Nanobody substitutions against holo-[acyl-carrier-protein] synthase

The target was holo-[acyl-carrier-protein] synthase from Lactobacillales, the enzyme that attaches phosphopantetheine to acyl carrier protein.

Target sequence: MIYGTGIDITDLARVQQVVSDYPAFLTRVLTPGELSDYQRLSGQRAVEFLAGRWSVKESYGKALGTGIGKAFGFQDLEVRDNAVGRPEVRRQPFRGIAHVSISHTATVVMTQVILERGQ

Starting nanobody: EVQLVESGGRLVRTGGSLRLSCAASGDIDSIYFMGWFRQAPGKEREVVAEIGKSGDQTWHADFVKGRFTISRDNAKNTVYLQMNSLKPEDTAVYYCAAIVSSPLSGPLMHWGQGTQVTVSS

Predicted starting complex, target first:
């Protein structure tokens, strides 16, 4: 049973500007594992990754029905790529299955999260 | 649109205390992080403290730990910086800042106008 869905669109340039003005943004948004993945990237790829993780957490909050706030924060969700490069949820507050999709253009990232209840 | 208004900056003596306030108005639900930054003459702006949307998590720079405390009153949409044991080195313009988000655009830094804190010997 689908519990909830969420989508988000995020401008890459906005993410780039925020991290430039406020480097601590990285550690506020990214879990330690996600930060490790980010640090292996550079240039446009790093911006895409950071924007993707920001956006997927926005989408997850929408799917959960809480948004990002007291009940669900940036550090409560960890998404890392698997061996074939697909994003996978590694840790989450929802008791069920989370499906994540991330796509981007040169200028925007779009994410979707679908939450399903387990058995 | 978000508006941030700082207040409370003034002259205080070394060892004194001061509380800064930052009142947020407009699209409050779009604010994800708020914080205090400072800029002394001839120096780069630096982060002092930050607080999450619901007051759930705080962070303080090492140079102010034990002396400054960030807090918020969600009913008033106001963030505070309690500054104790003030030193001349704390003299700076203090800026309130917020990371806001838009459903179609993502995060953006929004800045207040700043409030002057001067710590005299």
């Amino acid at each position: 049973m689908i519990y909830g869905t969420g989508i988000d669109i995020t401008d890459l340039a906005r993410v780039q500007q925020v991290v430039s003005d406020y480097p601590a943004f990285l550690t506020r948004v990214l879990t330690p594992g996600e930060l490790s993945d980010y640090q292996r990237l550079s240039g446009q790829r790093a911006v895409e990754f950071l924007a993707g993780r920001w956006s997927v957490k926005e989408s997850y909050g929408k799917a959960l029905g809480t948004g990002i706030g007291k009940a669900f924060g940036f550090q409560d969700l960890e998404v890392r790529d698997n061996a074939v490069g697909r994003p996978e949820v590694r840790r989450q507050p929802f008791r069920g299955i989370a499906h994540v999709s991330i796509s981007h253009t040169a200028t925007v990232v779009m994410t979707q999260v679908i939450l399903e209840r387990g058995q | 649109e978000v508006q941030l208004v700082e207040s409370g900056g003034r002259l205080v003596r070394t060892g004194g205390s001061l509380r800064l306030s930052c009142a947020a108005s407009g699209d409050i639900d779009s604010i994800y992080f708020m914080g205090w930054f400072r800029q002394a003459p001839g120096k780069e702006r630096e982060v002092v403290a930050e607080i999450g949307k619901s007051g759930d998590q705080t962070w303080h720079a090492d140079f102010v730990k034990g002396r400054f405390t960030i807090s918020r009153d969600n009913a008033k949409n106001t963030v505070y910086l309690q500054m104790n044991s003030l030193k001349p080195e704390d003299t700076a313009v203090y800026y309130c800042a917020a990371i806001v988000s838009s459903p179609l655009s993502g995060p953006l830094m929004h800045w207040g106008q700043g409030t002057q804190v001067t710590v005299s010997s």

The target's site combined hydrophobic residues (Val15, Val18, Tyr22, Phe25, Trp54, Phe74) with charged ones (Arg14, Arg28, Glu58), mostly on helices, plus a strand at Ile9 to Asp11 and a loop at Ile68 to Lys70. Numbering is sequential along each chain, not by an antibody scheme.

All structures here were modeled, so every effect on binding is a prediction. Each mutant was compared with the reference, the best design up to that point.

The first mutant changed isoleucine 99 to asparagine and glycine 106 to arginine, both in CDR3. Ile99 had rested against the target's Val18, Tyr22 and Phe25, while Gly106 grazed Ile9, Thr10, Arg14 and Trp54. Computed binding went down sharply. No reliable pose emerged, so lost hydrophobic contact and crowding by arginine are only possible explanations.

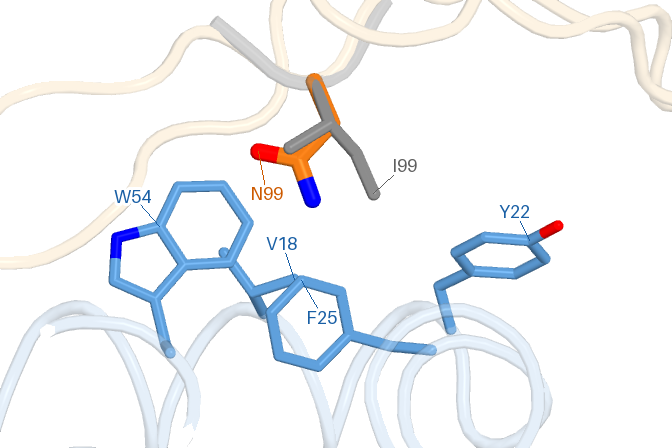
Isoleucine 99 (gray) to asparagine (orange), overlaid on the reference pose, with target Val18, Tyr22, Phe25 and Trp54 in blue. These views use one predicted model apiece and draw its polar contacts as dashes; only those that persist from model to model count as bonds in the text.

Next came glycine 52 to alanine in CDR2 and serine 101 to aspartate in CDR3. Gly52 had brushed the target's Arg28, and Ser101 had hydrogen-bonded to its Glu58. The pair was predicted to boost binding and became the reference. Ala52 made no steady contact, while Asp101 lay against target Trp54 but brought a negative charge near Glu58. These contacts did not readily explain the gain.

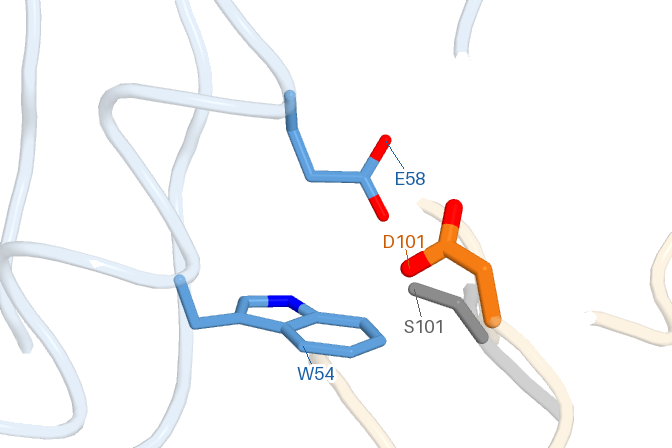
Serine 101 to aspartate, with target Trp54 and Glu58.

Tryptophan 59 to aspartate in CDR2 was paired with isoleucine 99 to leucine. Trp59 had leaned on target Arg28, and Ile99 on Tyr22 and Phe25. The mutant was about level by the score and was not kept. Asp59 formed a salt bridge with Arg28, and Leu99 also reached Val18, perhaps an exchange of comparable interactions.

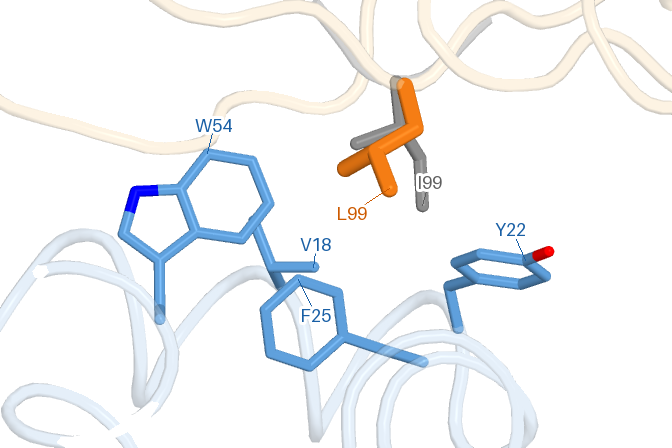
Isoleucine 99 to leucine, with target Val18, Tyr22, Phe25 and Trp54.

Within CDR3, aspartate 101 to serine accompanied leucine 104 to alanine. Asp101 had sat by the target's Trp54 and Glu58, and Leu104 against its Ile9. This was expected to enhance affinity, and both substitutions were carried forward. Ser101 regained its Glu58 hydrogen bond, Ala104 only grazed Ile9, and binder Ser102 gained a bond to target Arg14. Relief of charge repulsion plausibly helped, though neither substitution was tested alone.

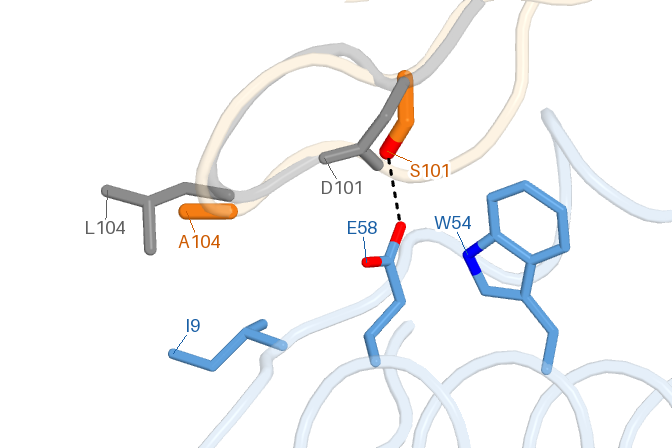
Aspartate 101 to serine and leucine 104 to alanine, with target Ile9, Trp54 and Glu58.

The next mutant took tyrosine 32 to tryptophan in CDR1 and glutamate 50 to arginine in CDR2. Tyr32 had contacted the target's Trp54, Ile68 and Phe74 and hydrogen-bonded to Glu58. Glu50 had a hydrogen bond to target Tyr22 and a salt bridge to Arg28. The result was far inferior by the score. Trp32 shifted toward Phe25, Arg28 and Val29, losing the Glu58 bond, and Arg50 put a positive charge beside Arg28. Either could have been costly.

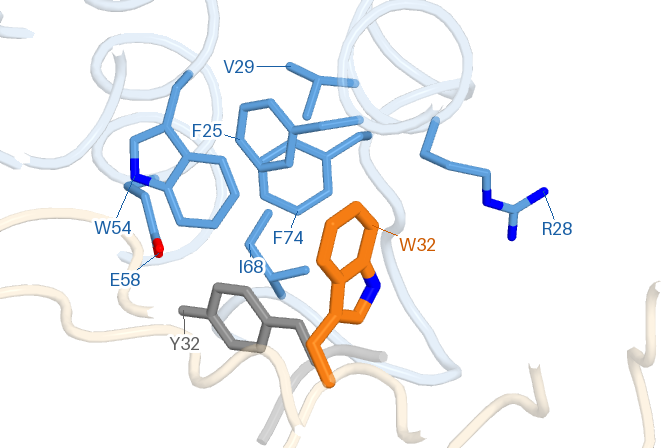
Tyrosine 32 to tryptophan, with target Phe25, Arg28, Trp54, Glu58 and Phe74.

Isoleucine 99 to tyrosine was tried with serine 105 to valine. Ile99 had touched target Tyr22 and Phe25, while Ser105, also in CDR3, touched Arg14 and made a backbone-to-backbone hydrogen bond with Asp11. The pair was predicted to diminish binding greatly. Tyr99 left Tyr22, reached Val18 and Phe74 and bonded to Trp54, and Val105 lost the backbone bond. The larger ring or the branched valine may have displaced the loop.

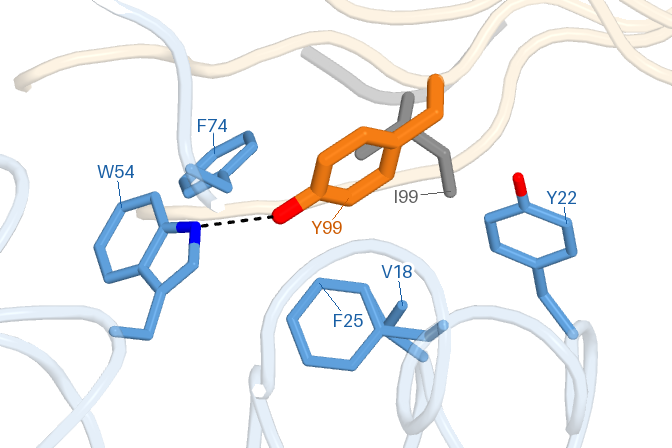
Isoleucine 99 to tyrosine, with target Val18, Tyr22, Phe25, Trp54 and Phe74.

Another mutant combined tyrosine 32 to aspartate with glutamate 50 to glutamine. Tyr32 had nestled among the target's Trp54, Glu58, Ile68 and Phe74, and Glu50 had engaged its Tyr22 and Arg28. Computed binding fell steeply. Asp32 retained packing only with Phe74 and faced the like charge of Glu58, while Gln50 hydrogen-bonded to both partners without a salt bridge. Lost ring packing and poorer charge pairing were the likely costs.

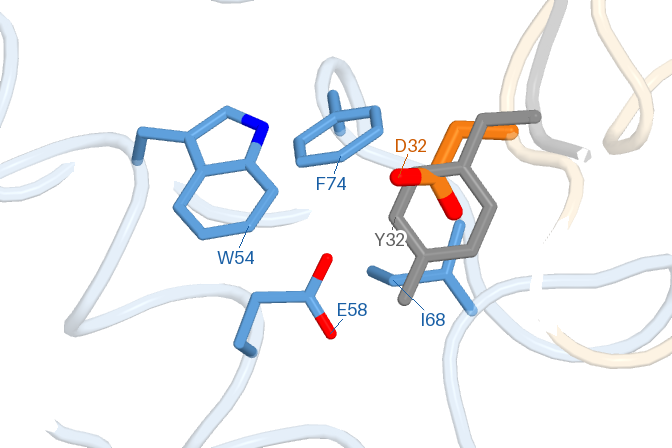
Tyrosine 32 to aspartate, with target Trp54, Glu58, Ile68 and Phe74.

Serine 54 to glycine in CDR2 came with glycine 106 to alanine. The binder's Ser54 had lain against target Gly69 and Lys70, and the Gly106 backbone had bonded to target Arg14. This was expected to reduce affinity. Gly54 only brushed Lys70, Ala106 touched Arg14 without the bond, and binder Ser105 lost its hold on Asp11 and Arg14. Even a methyl group at 106 may have disturbed this turn.

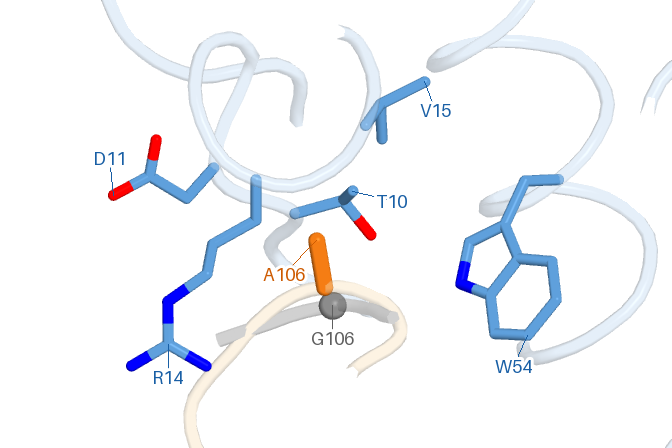
Glycine 106 to alanine, with target Thr10, Asp11, Arg14, Val15 and Trp54.

Then came glutamate 50 to phenylalanine and proline 107 to tyrosine. Glu50 had paired with target Tyr22 and Arg28, and Pro107 in CDR3 had fitted against Val15, Val18, Phe25 and Trp54. The mutant was much inferior by the score. It could not be placed with confidence, though removing a salt bridge and forcing a large ring into proline's space were plausible causes.

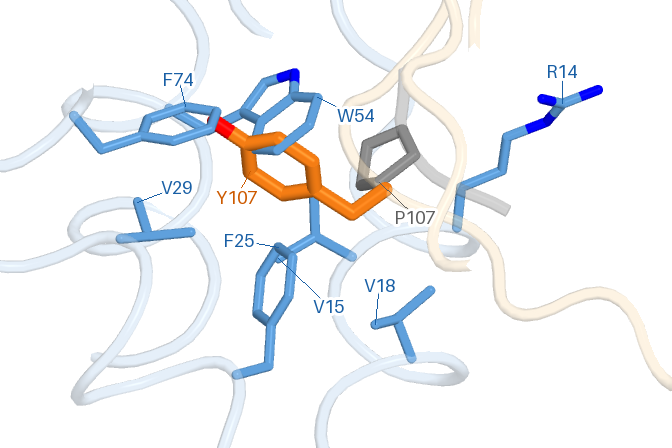
Proline 107 to tyrosine, overlaid on the reference pose, with target Val15, Val18, Phe25 and Trp54.

Tyrosine 32 to methionine was combined with glycine 55 to alanine in CDR2. Tyr32 had contacted target Trp54, Glu58, Ile68 and Phe74, whereas Gly55 had no steady partner. Computed binding hardly moved, and the reference stayed. Met32 kept the hydrophobic contacts but lost Glu58, Ala55 remained unengaged, and binder Lys53 reached target Ile68 and Gly69. A flexible hydrophobic chain could apparently stand in for the ring.

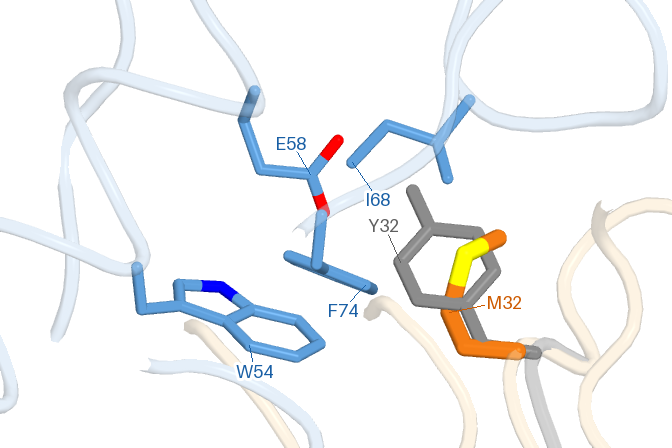
Tyrosine 32 to methionine, with target Trp54, Glu58, Ile68 and Phe74.

Methionine 34 to valine in CDR1 was tested with serine 54 to glycine. Met34 had no consistent target contact, and Ser54 had touched the target's Gly69 and Lys70. Predicted affinity was essentially unchanged, so neither was adopted. Val34 stayed off the target and Gly54 grazed Lys70. Binder Lys53 bonded to the target's Ile68 backbone and touched Gly69, possibly compensating for the missing serine.

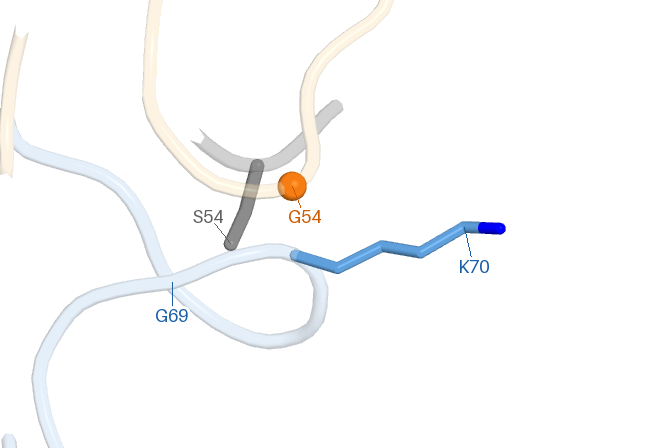
Serine 54 to glycine, with target Gly69 and Lys70.

The following mutant changed glutamate 50 to serine and glycine 106 to asparagine. Glu50 had held target Tyr22 and Arg28, and Gly106 had bonded to Arg14. This was expected to reduce affinity severely. Ser50 hydrogen-bonded to both partners but lacked the charge. Asn106 bonded to target Asp11, while binder Ser105 traded its Asp11 backbone bond for bonds to Asp8 and Trp54. The new hydrogen bonds apparently could not replace the salt bridge and original loop arrangement.

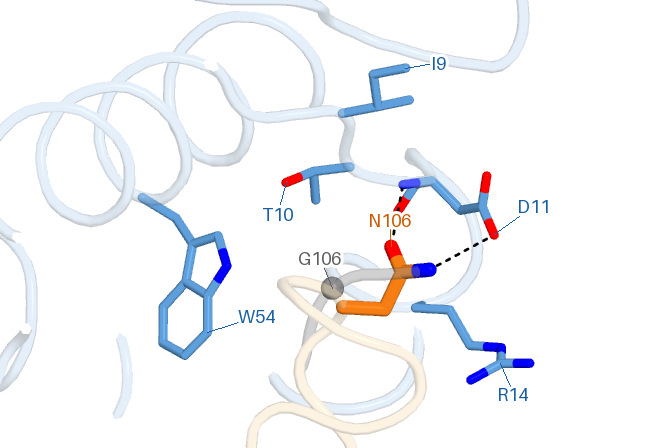
Glycine 106 to asparagine, with target Ile9, Thr10, Asp11, Arg14 and Trp54.

Serine 101 to tryptophan was joined with proline 107 to tyrosine. Ser101 had touched target Trp54 and bonded to Glu58, and Pro107 had occupied the hydrophobic patch around Val15 and Phe25. Computed binding went far down. With no dependable pose to inspect, crowding by two large rings remained only a guess.

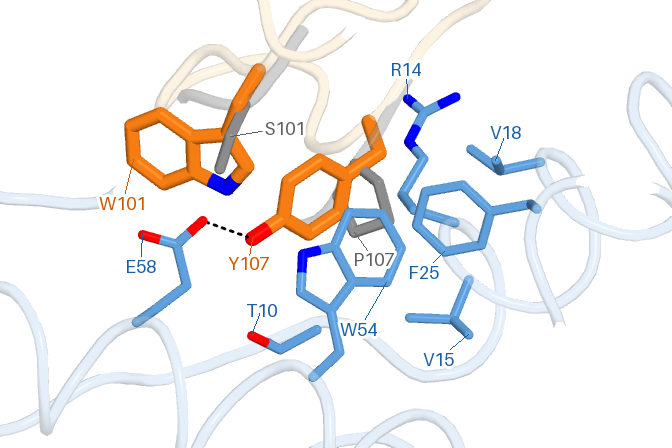
Proline 107 to tyrosine and serine 101 to tryptophan, with target Val15, Val18, Phe25, Trp54 and Glu58.

Isoleucine 99 to phenylalanine came with alanine 104 to phenylalanine. Ile99 had rested on target Tyr22 and Phe25, and Ala104 had skimmed Ile9. The pair was predicted to diminish binding strongly. Phe99 contacted Val18, Phe25 and Trp54, Phe104 found no steady partner, and binder Ser102 and Ser105 lost their bonds to target Arg14 and Asp11. As with tyrosine, a ring at 99 may have pushed CDR3 out of position.

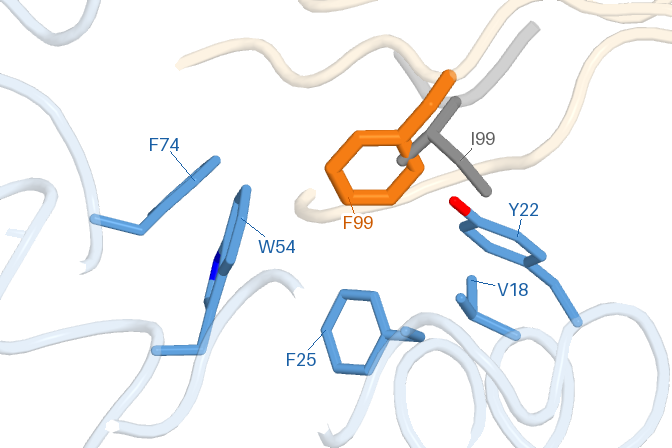
Isoleucine 99 to phenylalanine, with target Val18, Tyr22, Phe25, Trp54 and Phe74.

Further along CDR3, proline 107 to glutamate was paired with methionine 109 to leucine. Pro107 had contacted target Val15, Val18, Phe25 and Trp54, and Met109 had touched Tyr22. The mutant was roughly equal by the score and was not retained. Glu107 merely brushed Arg14, and hydrogen bonds from three CDR3 serines disappeared. Repacking may have offset this, since the binder's Leu109, Leu108 and Ile99 picked up target Val18, Val15 and Trp54, respectively.

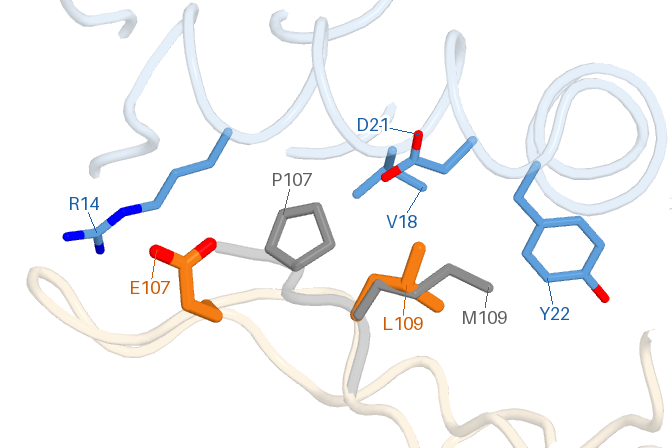
Proline 107 to glutamate and methionine 109 to leucine, with the reference overlaid on the new pose beside target Arg14, Val18, Asp21 and Tyr22.

Serine 54 to glycine was then combined with isoleucine 99 to valine. Ser54 had touched target Gly69 and Lys70, and Ile99 had touched Tyr22 and Phe25. Computed binding went up, making this the reference. Val99 kept both contacts, Gly54 had no steady partner, and binder Lys53 again engaged target Ile68 and Gly69. That rearrangement had brought no gain alongside Val34, so the smaller residue at 99 may have helped, although it was never tested alone.

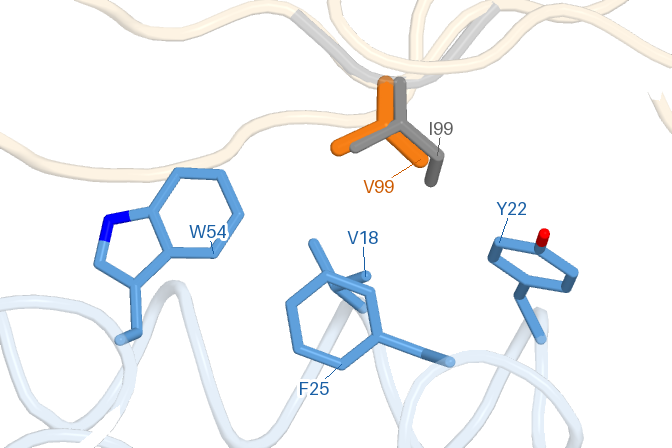
Isoleucine 99 to valine, with target Val18, Tyr22, Phe25 and Trp54.

Glutamate 50 to leucine was tried with serine 105 to arginine. Glu50 had bonded to target Tyr22 and Arg28, and Ser105 had engaged Asp11 and Arg14. The mutant was greatly inferior by the score. Leu50 kept only packing against Tyr22. Arg105 made backbone bonds to Ile9 and Asp11 and a salt bridge to Asp11, but sat near the positive Arg14. That repulsion and the lost polar contacts at 50 probably outweighed the gains.

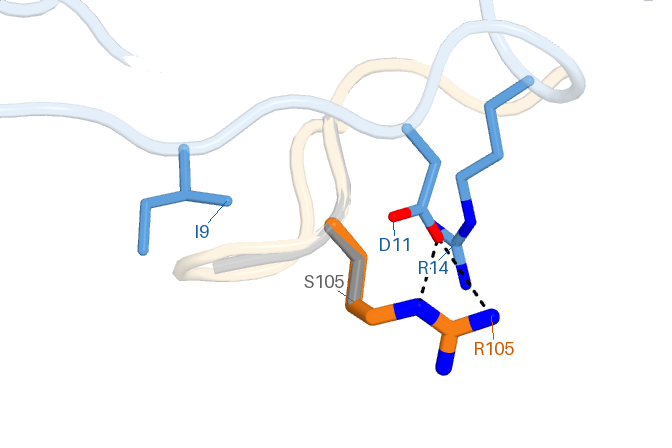
Serine 105 to arginine, with target Ile9, Asp11 and Arg14.

The best design overall carried glycine 52 to alanine, serine 54 to glycine, isoleucine 99 to valine and leucine 104 to alanine. It was far superior to the start by the score, and its interface was modeled with confidence.

Final nanobody: EVQLVESGGRLVRTGGSLRLSCAASGDIDSIYFMGWFRQAPGKEREVVAEIAKGGDQTWHADFVKGRFTISRDNAKNTVYLQMNSLKPEDTAVYYCAAVVSSPASGPLMHWGQGTQVTVSS

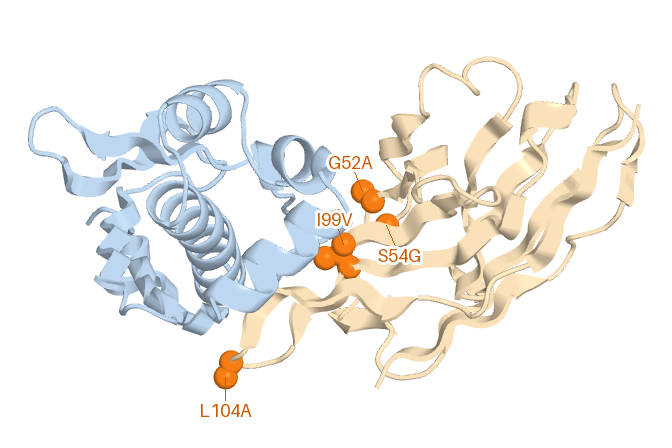
The final complex, with the target pale blue, the nanobody pale orange and side chains that differ from the start as orange spheres.

The predictions favored compact hydrophobic binder residues over the target's Val18, Tyr22 and Phe25, supplied by Val99, Pro107 and Met109. Leucine at 99 was tolerated, as was glutamate at 107 alongside Leu109, but every mutant with an aromatic ring at 99 or 107 fared much worse. Position 32 suited tyrosine or methionine against target Trp54, Ile68 and Phe74, while the binder's Phe33, Phe37 and Trp59 added packing around target Tyr22 and Arg28.

Among polar contacts, the models favored Glu50 facing target Tyr22 and Arg28. Every replacement fared badly, though always with a second substitution. They also favored small residues through CDR3, with Ser101 bonding to target Glu58, Ser102 and Gly106 to Arg14, and the Ser105 backbone to Asp11. On these predictions, the things to avoid are a side chain at 106, extra bulk within CDR3 and, in most cases, a like charge beside the target's Arg14, Arg28 or Glu58.